Side-chain chemistry at a nanobody interface with a MaoC/PaaZ domain protein

A surface that mixes nonpolar side chains with exposed backbone poses a double problem: a binder must cover the greasy parts while supplying partners for the polar groups from which it displaces water. The target here, a MaoC/PaaZ C-terminal domain-containing protein from Bacillaceae, presents such a surface across helices, a strand and loops. All structures and effects described below come from computation, and none has been measured experimentally.

Target sequence: MSPTSMISHRLIFSKQDIRDYAEVSGDFNPIHLSEKDAKRMGFKACLVHGMLVMGRIGAVCRAQLGIEAFIKDYDIRFQAPVYVESPYELELEMEGHELSFHLYSKAGSSVIKGKTKINTSRMEDHHEW

Starting nanobody sequence: EVQLVESGGGLVQAGGSLRLSCAASGSFSSILAMGWYRQAPGKQRVVVASIQDDGDPKYSNSVKGRFTISRDNAKNTVYLQMNSLKPEDTAVYYCWLYSGLSGDYWGQGTQVTVSS

Predicted starting complex, target first:
Amino acid sequence: MSPTSMISHRLIFSKQDIRDYAEVSGDFNPIHLSEKDAKRMGFKACLVHGMLVMGRIGAVCRAQLGIEAFIKDYDIRFQAPVYVESPYELELEMEGHELSFHLYSKAGSSVIKGKTKINTSRMEDHHEW
Amino acid sequence: EVQLVESGGGLVQAGGSLRLSCAASGSFSSILAMGWYRQAPGKQRVVVASIQDDGDPKYSNSVKGRFTISRDNAKNTVYLQMNSLKPEDTAVYYCWLYSGLSGDYWGQGTQVTVSS
């Protein structure tokens, strides 16, 4: 096994993504849906739901690495908001049973930093990497 | 689980001061903002002041220059110093915390009453 596997993946969360997630989750907090309310609270724009961000990271892990991402036994820090309609760069690094993920803004600032233990089902023949 | 423990409310004469405190307990390393909202009788709950992780405070126009918000990141505690209080500041004041992962947390509220 290679000692380090690193993937870079671009993420953007659309307004429609946020609307869809609000419907499914029942979380209609205006900070996600109203620019006026988000700005009144001191944010630059609407915020993406934290659990939607984590779900998208899990989906990237499955699609790119062939693994199931778990939130169990994890360290995670949101260092800045994830904004709707803004581009981000996700870096994934897997070493053994540990997945490290780091989300960066377009300007290169750290937004999310985390590690998790992963359930490594055998990577399937559908892997692209 | 996150809990918010508020203190410092009460009755004060116009022109007086109060200091509100709110300590957040629980395991959260993803606090993006803390702040204070208030709800006057018959009105909607509105933001009074907020402070983000970078320490850039925001105030509603009605309290600018009179109220000061500050944050002790090591203790996950936010403070609201309220000076030059007016009867229109009478409200229930709610502590608020926003976690990047979990969303909003609210305190139970503390009454501030400013008599003329």

Residues are numbered sequentially along each chain, without an antibody numbering scheme. Each candidate is built on the best design so far and compared with it. Replacements are always in the binder, whose antigen-binding loops are called CDR1, CDR2 and CDR3.

1. The first candidate carries S29Q in CDR1, where Ser29 hydrogen-bonds to the backbone of target Ile76. With this replacement in place, the binder is predicted to bind about as well as before. Gln29 only grazes target Ile76 and Arg77, which suggests that the serine's bond contributes little. The starting design is retained.

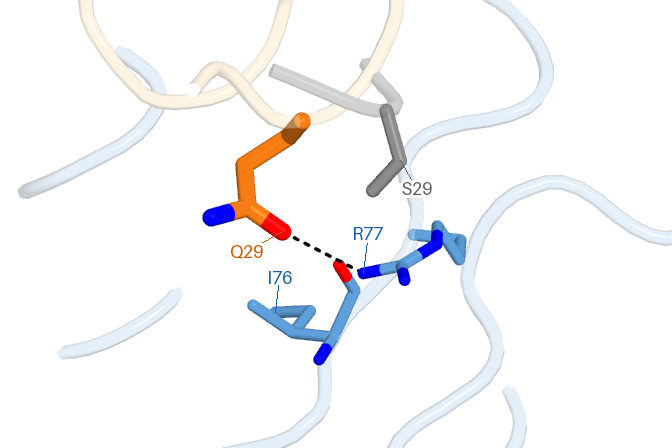
S29Q beside target Ile76 and Arg77, with the old side chain in gray, the new one in orange and target residues in blue. Each close-up shows one of several predicted models, with close polar atoms joined by dashes; the text follows the consensus of the predictions, so the two can differ.

2. This candidate combines S30Y, S50P and Y98R. Binder Ser30 lies against target Phe78 and hydrogen-bonds to its backbone, Ser50 bonds to the backbone of target Met41, and Tyr98 rests on target Ile31 and Leu47. Once these replacements are introduced, predicted binding becomes far weaker. No reliable pose emerges. Removing both serine hydroxyls and bringing a charge to a nonpolar patch could each be costly.

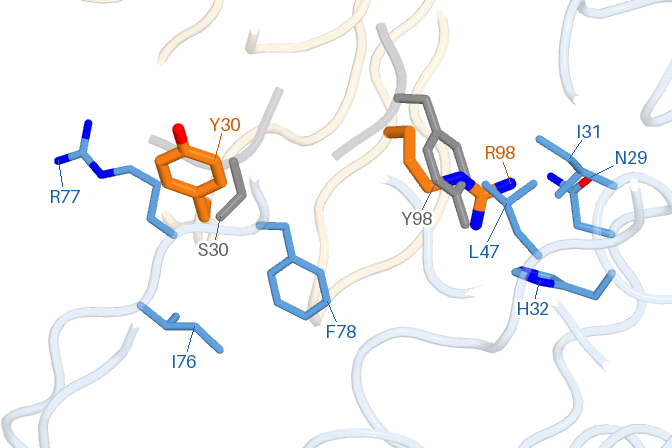
S30Y and Y98R, with target Ile31, Leu47 and Phe78 among the residues drawn.

3. S30Y now accompanies L32I and Y98F. Besides the contacts of Ser30 and Tyr98 just described, this involves binder Leu32, which nestles against target Phe78, Ala80 and Pro81. The predicted advantage lies heavily with the starting design. The candidate cannot be placed with confidence. Although two of the changes are conservative, a large ring at position 30 may crowd the target strand; its share of the loss is not isolated.

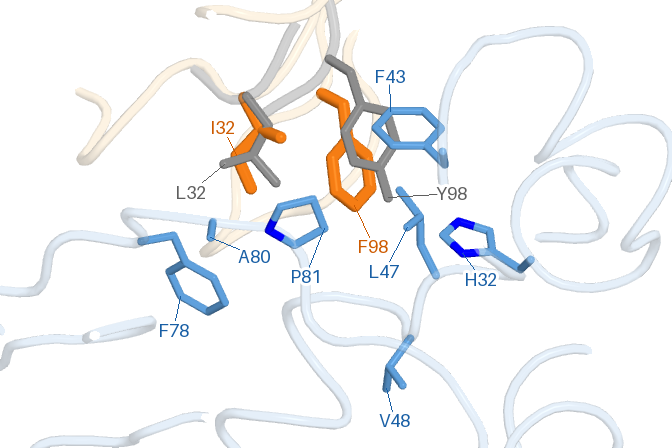
Y98F and L32I near target Leu47, Phe78, Ala80 and Pro81.

4. S29D and S30F replace the neighboring serines that bond to the backbone of target Ile76 and Phe78. With both in place, the binder is expected to bind worse. Its pose is uncertain. Phenylalanine cannot reproduce a hydroxyl's hydrogen bond, and aspartate is a poor partner for backbone carbonyls, so either could loosen the hold on this strand.

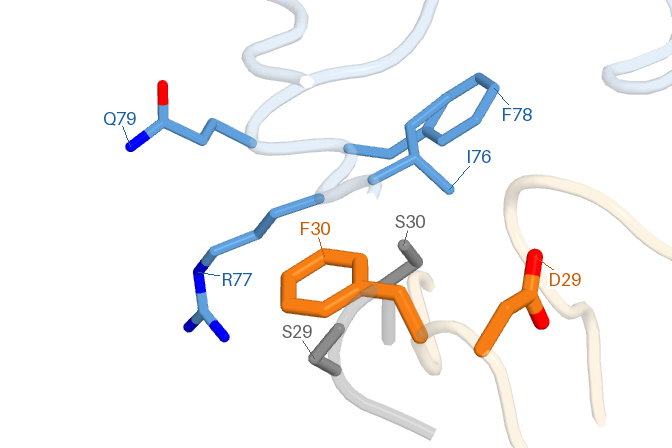
S30F and S29D alongside target residues Ile76 to Gln79.

5. S29F is paired with L101W. Binder Ser29 bonds to the backbone of target Ile76, while Leu101 in CDR3 sits against target Met51 and Phe78. Once the two rings are introduced, the design becomes a weaker binder in the model. No dependable arrangement is found. Tryptophan may be too large for the leucine's space, though the phenylalanine could also be responsible.

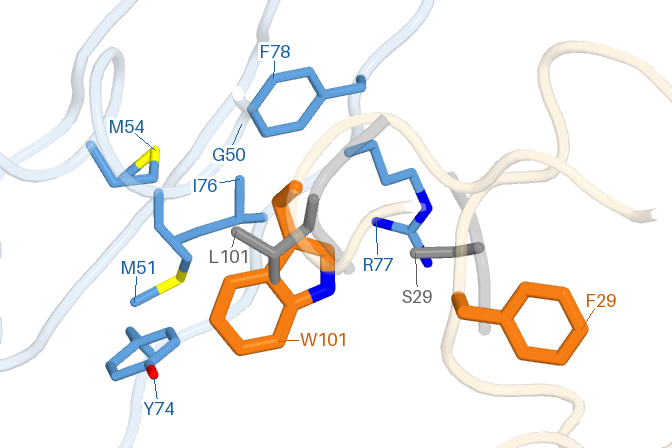
L101W and S29F near target Met51, Met54, Ile76 and Phe78.

6. S50A and D53N both fall in CDR2, where Ser50 bonds to the backbone of target Met41 and Asp53 only brushes target Gln79. Against the starting design, the candidate holds a large predicted advantage and becomes the best design so far. Ala50 makes a nonpolar contact with Met41, and Asn53 remains at the fringe of Gln79. Binder Val47 shifts from target Arg40 to Met41, and Tyr98 gains a hydrogen bond to target His32. Better burial of the methionine or removal of a charge at the rim may help, but the two effects are not separated.

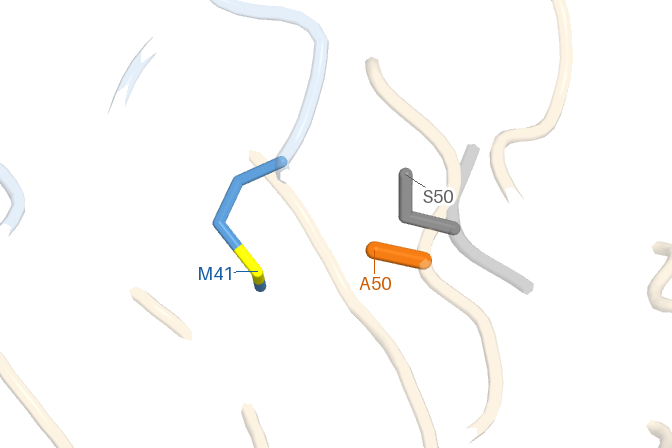
S50A next to target Met41.

7. A50Y and N53T revisit these positions, where alanine touches target Met41 and asparagine skims target Gln79. With them in place, the binder is predicted to bind far worse. The model settles on no trustworthy pose. A plausible inference is that tyrosine overfills a space that accommodates serine or alanine, although the threonine may contribute.

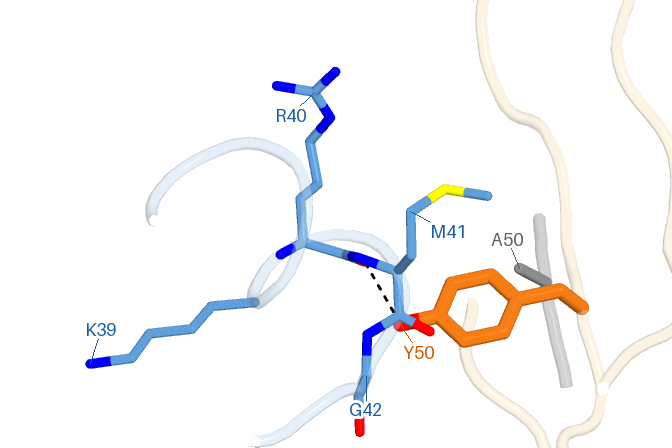
A50Y beside target residues Lys39 to Gly42.

8. Q52R alters a CDR2 glutamine that, in the current design, bonds to the backbone of target Met41 and lies against Gly42 and Phe43. Once it is introduced, predicted binding becomes weaker. Arg52 keeps the contacts with Gly42 and Phe43 but loses the hydrogen bond, while binder Val47 regains target Arg40. The shorter, neutral amide probably meets the backbone more readily than arginine can.

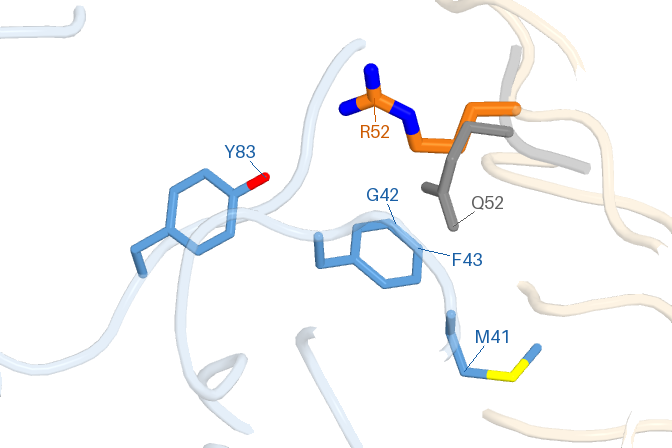
Q52R with target Met41, Gly42, Phe43 and Tyr83.

9. L32K and Y98N change the leucine covering target Phe78, Ala80 and Pro81, and the tyrosine that contacts target Ile31 and Leu47 and bonds to His32. The prediction strongly favors the best design so far. The candidate has no well-defined pose. Both replacements set polar groups against nonpolar surfaces, which would probably repay little of the cost of shedding their water.

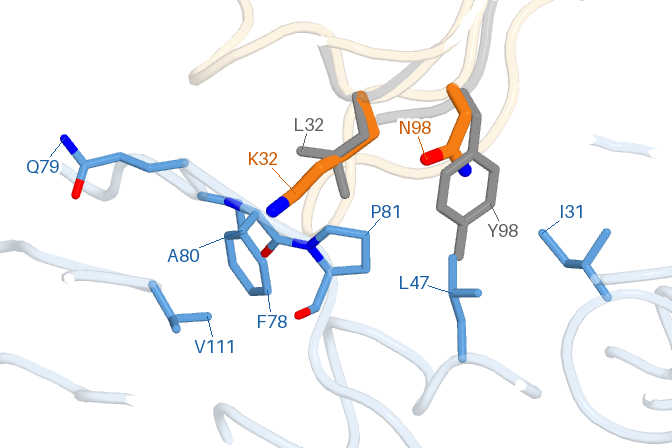
L32K and Y98N laid onto the earlier design's pose, near target Ile31, Leu47, Phe78 and Pro81.

10. L32G and L101F replace the leucines flanking target Phe78; Leu32 also reaches target Ala80 and Pro81, and Leu101 reaches Met51. With this pair in place, the binder is expected to bind much worse. Its position on the target is unresolved. Glycine would leave a gap and loosen CDR1, while a rigid ring at position 101 may fit less well than leucine.

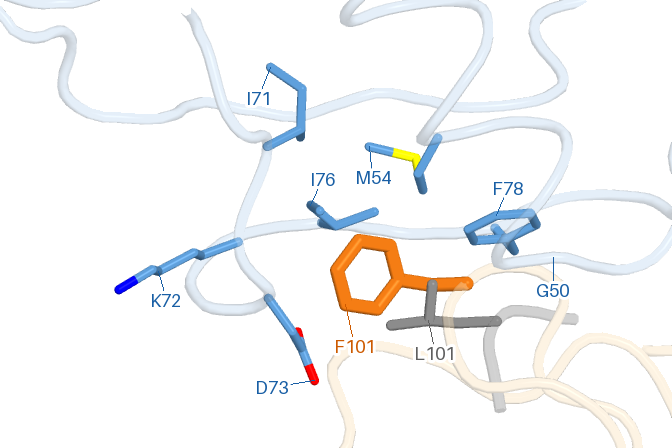
L101F among target Gly50, Met54, Ile76 and Phe78.

11. L32P is combined with G100L. Binder Leu32 covers target Phe78, Ala80 and Pro81, and Gly100 in CDR3 shares a backbone-to-backbone hydrogen bond with target Gly50. Once both are introduced, the design becomes a weaker predicted binder. Pro32 merely grazes target Phe43, while Leu100 keeps the backbone bond and takes over the vacated patch. However, binder Tyr98 loses target Leu47, and binder Asp104 approaches the like charge of target Asp27. Covering the patch from another loop apparently does not make up for these disturbances.

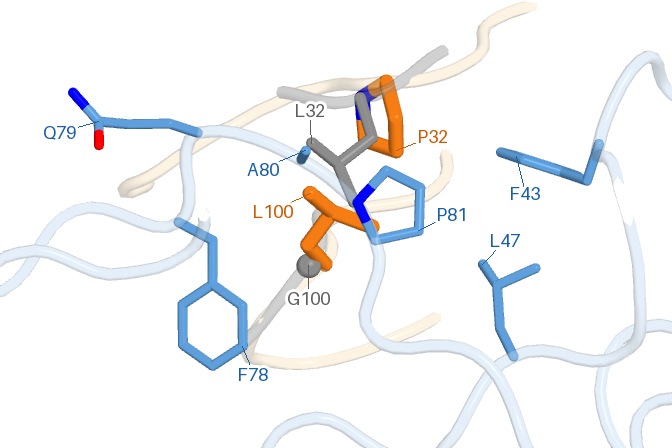
G100L and L32P near target Phe43, Phe78, Ala80 and Pro81.

12. S29L and N53S replace the serine bonded to the backbone of target Ile76 and the asparagine at the edge of target Gln79. In predicted binding, the advantage goes to the best design so far. Leu29 makes only a glancing contact with target Arg77, whereas Ser53 gains a bond to the Gln79 backbone. Since glutamine at position 29 gives up the serine's bond harmlessly, these contacts do not readily explain the loss.

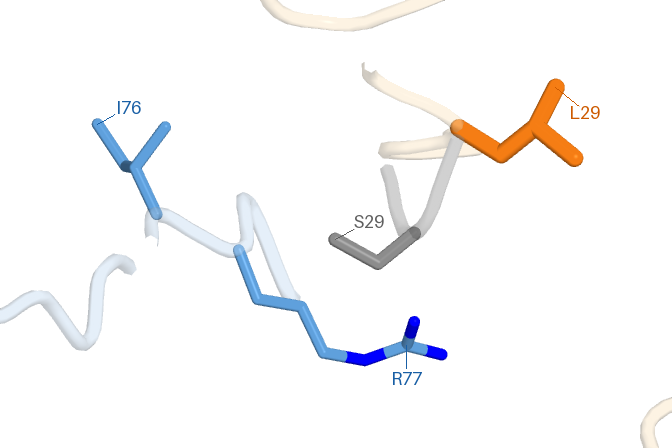
S29L beside target Ile76 and Arg77.

13. S29Y and L101Q act on the serine at the backbone of target Ile76 and the leucine against target Met51 and Phe78. With them in place, modelled binding is far worse. Tyr29 finds no lasting contact, and Gln101 lies against target Met54, Ile76 and Phe78, no longer reaching Met51. Binder Gln52 also loses target Gly42. An amide in such nonpolar surroundings is a likely penalty, though it is not tested alone.

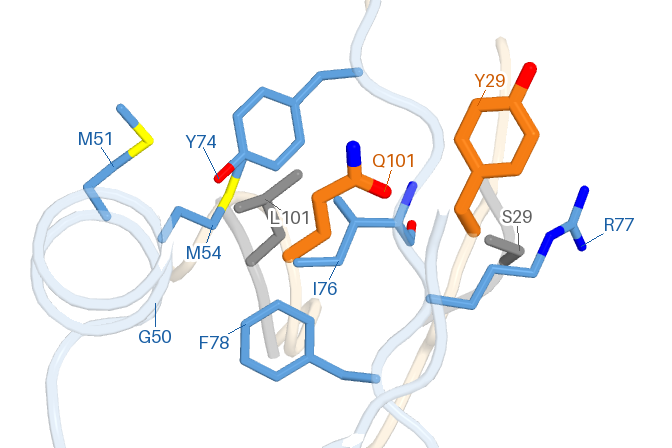
L101Q and S29Y with target Met51, Met54, Ile76 and Phe78.

14. This candidate carries A50L, Y98W and D104S. Binder Ala50 touches target Met41, Tyr98 engages target Ile31, His32 and Leu47, and Asp104 in CDR3 hydrogen-bonds to target Asn29. Once all three are introduced, predicted affinity falls sharply. No convincing pose is obtained. Crowding by the two larger side chains and loss of the carboxylate are all possible causes.

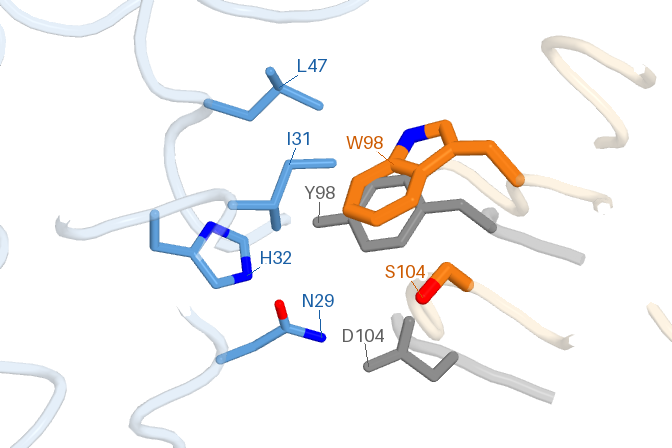
Y98W and D104S near target Asn29, Ile31, His32 and Leu47.

15. F28T replaces a CDR1 phenylalanine that has no persistent contact with the target. The predicted advantage goes to the candidate, which becomes the best design so far. Thr28 makes no persistent contact either, so the interface does not explain the gain. An indirect effect on the loop bearing Ser30 and Leu32 is conceivable.

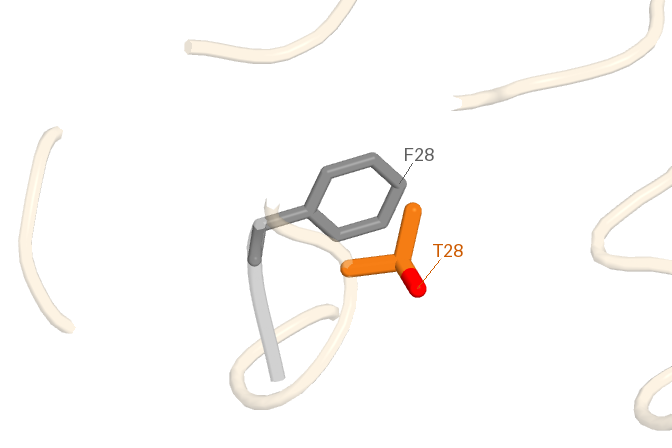
F28T, with no target residue close enough to be drawn.

16. A50S, K58H and S102T are made together. Binder Ala50 touches target Met41, Lys58 in CDR2 rests on target Gly42, and Ser102 in CDR3 has no regular partner. With these in place, the binder is predicted to bind better, and all three are carried forward. Ser50 recovers its bond to the Met41 backbone, His58 keeps Gly42 while bonding to the backbone of target Arg40, and Thr102 still lacks a partner. Binder Leu32 and Asn53 now engage target Gln79, the latter through a backbone hydrogen bond, although Val47 loses Met41 and Gln52 loses Gly42. The added backbone bonds may underlie the gain, which cannot be assigned to one replacement. The return of serine also shows that alanine is not essential at position 50.

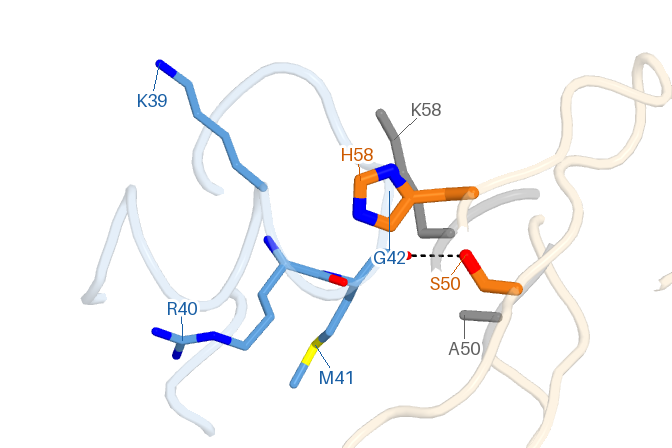
K58H and A50S along target residues Lys39 to Gly42.

17. Y98M replaces the ring that lies across target Ile31 and Leu47. Once it is introduced, the design becomes a weaker binder by prediction. Met98 retains only Ile31, and binder Leu32 and Asn53 both lose their hold on target Gln79. A broad, rigid ring seems to span this patch better than a flexible chain, perhaps steadying neighboring loops too.

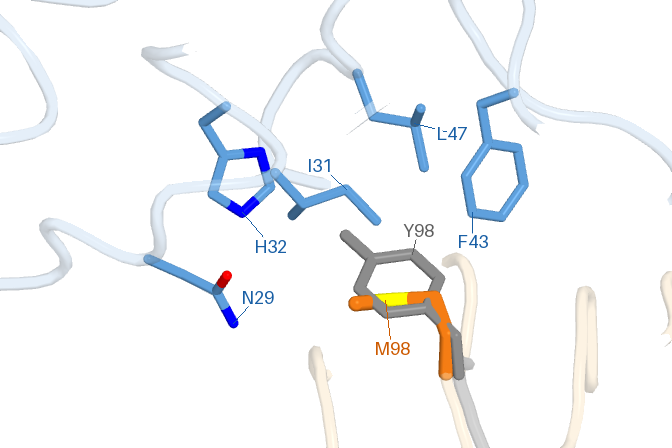
Y98M near target Ile31, His32, Phe43 and Leu47.

18. L32E replaces the leucine that now contacts target Phe78, Gln79, Ala80 and Pro81. The best design so far holds a large predicted advantage. The candidate yields no credible pose. Because this replacement is made alone, it shows that position 32 matters, most likely because a carboxylate is costly to bury against a largely nonpolar patch.

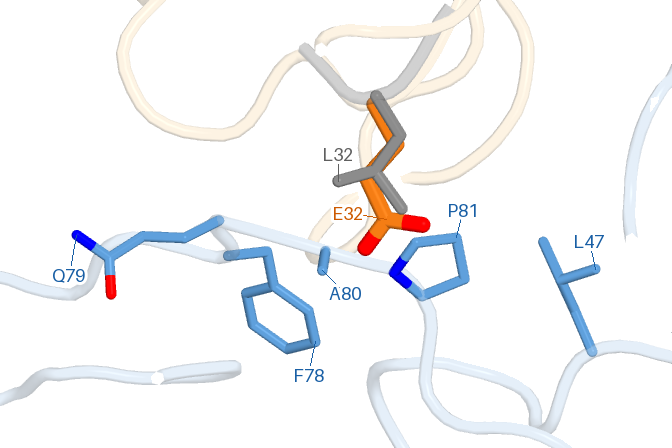
L32E beside target Leu47 and residues Phe78 to Pro81.

The overall best design is candidate 16, which differs from the start by F28T, D53N, K58H and S102T. It is predicted to bind far better than the starting design, and its interface is modelled with confidence.

Final nanobody sequence: EVQLVESGGGLVQAGGSLRLSCAASGSTSSILAMGWYRQAPGKQRVVVASIQNDGDPHYSNSVKGRFTISRDNAKNTVYLQMNSLKPEDTAVYYCWLYSGLTGDYWGQGTQVTVSS

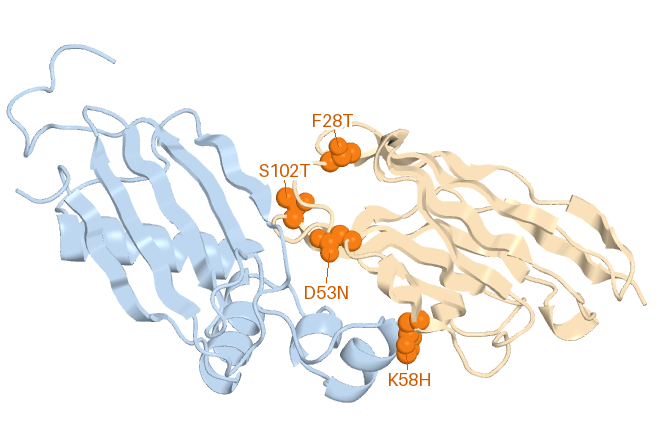
The whole final complex, with the target in pale blue, the binder in pale orange and side chains that differ from the start as orange spheres.

The predictions favor a binder that covers this target's nonpolar patches with closely fitting side chains. Leucine at position 32 covers target Phe78 to Pro81, and tyrosine at 98 spans target Ile31 and Leu47; single replacements support both. Leucine at 101, against target Met51 and Phe78, is also favored, though its alternatives appear only in combinations. Binder Trp96 on target Met41, Ala33 on Phe43 and Val47 on Arg40 complete the cover but are not varied.

Around these patches, the predictions favor neutral polar residues that reach the target's backbone: Ser30 to Phe78, Ser50 to Met41, Gln52 to Gly42, Asn53 to Gln79 and His58 to Arg40. Binder Asp104 adds a hydrogen bond to target Asn29. Position 50 accepts serine or alanine, position 29 tolerates glutamine, and threonine is preferred to phenylalanine at 28 despite lying off the interface. The clearest things to avoid are glutamate at 32, arginine at 52 and methionine at 98. On the weaker evidence of combined replacements, the predictions also disfavor bulky residues at 29, 30 and 50, larger rings or an amide at 101, and charged or small polar residues at 98.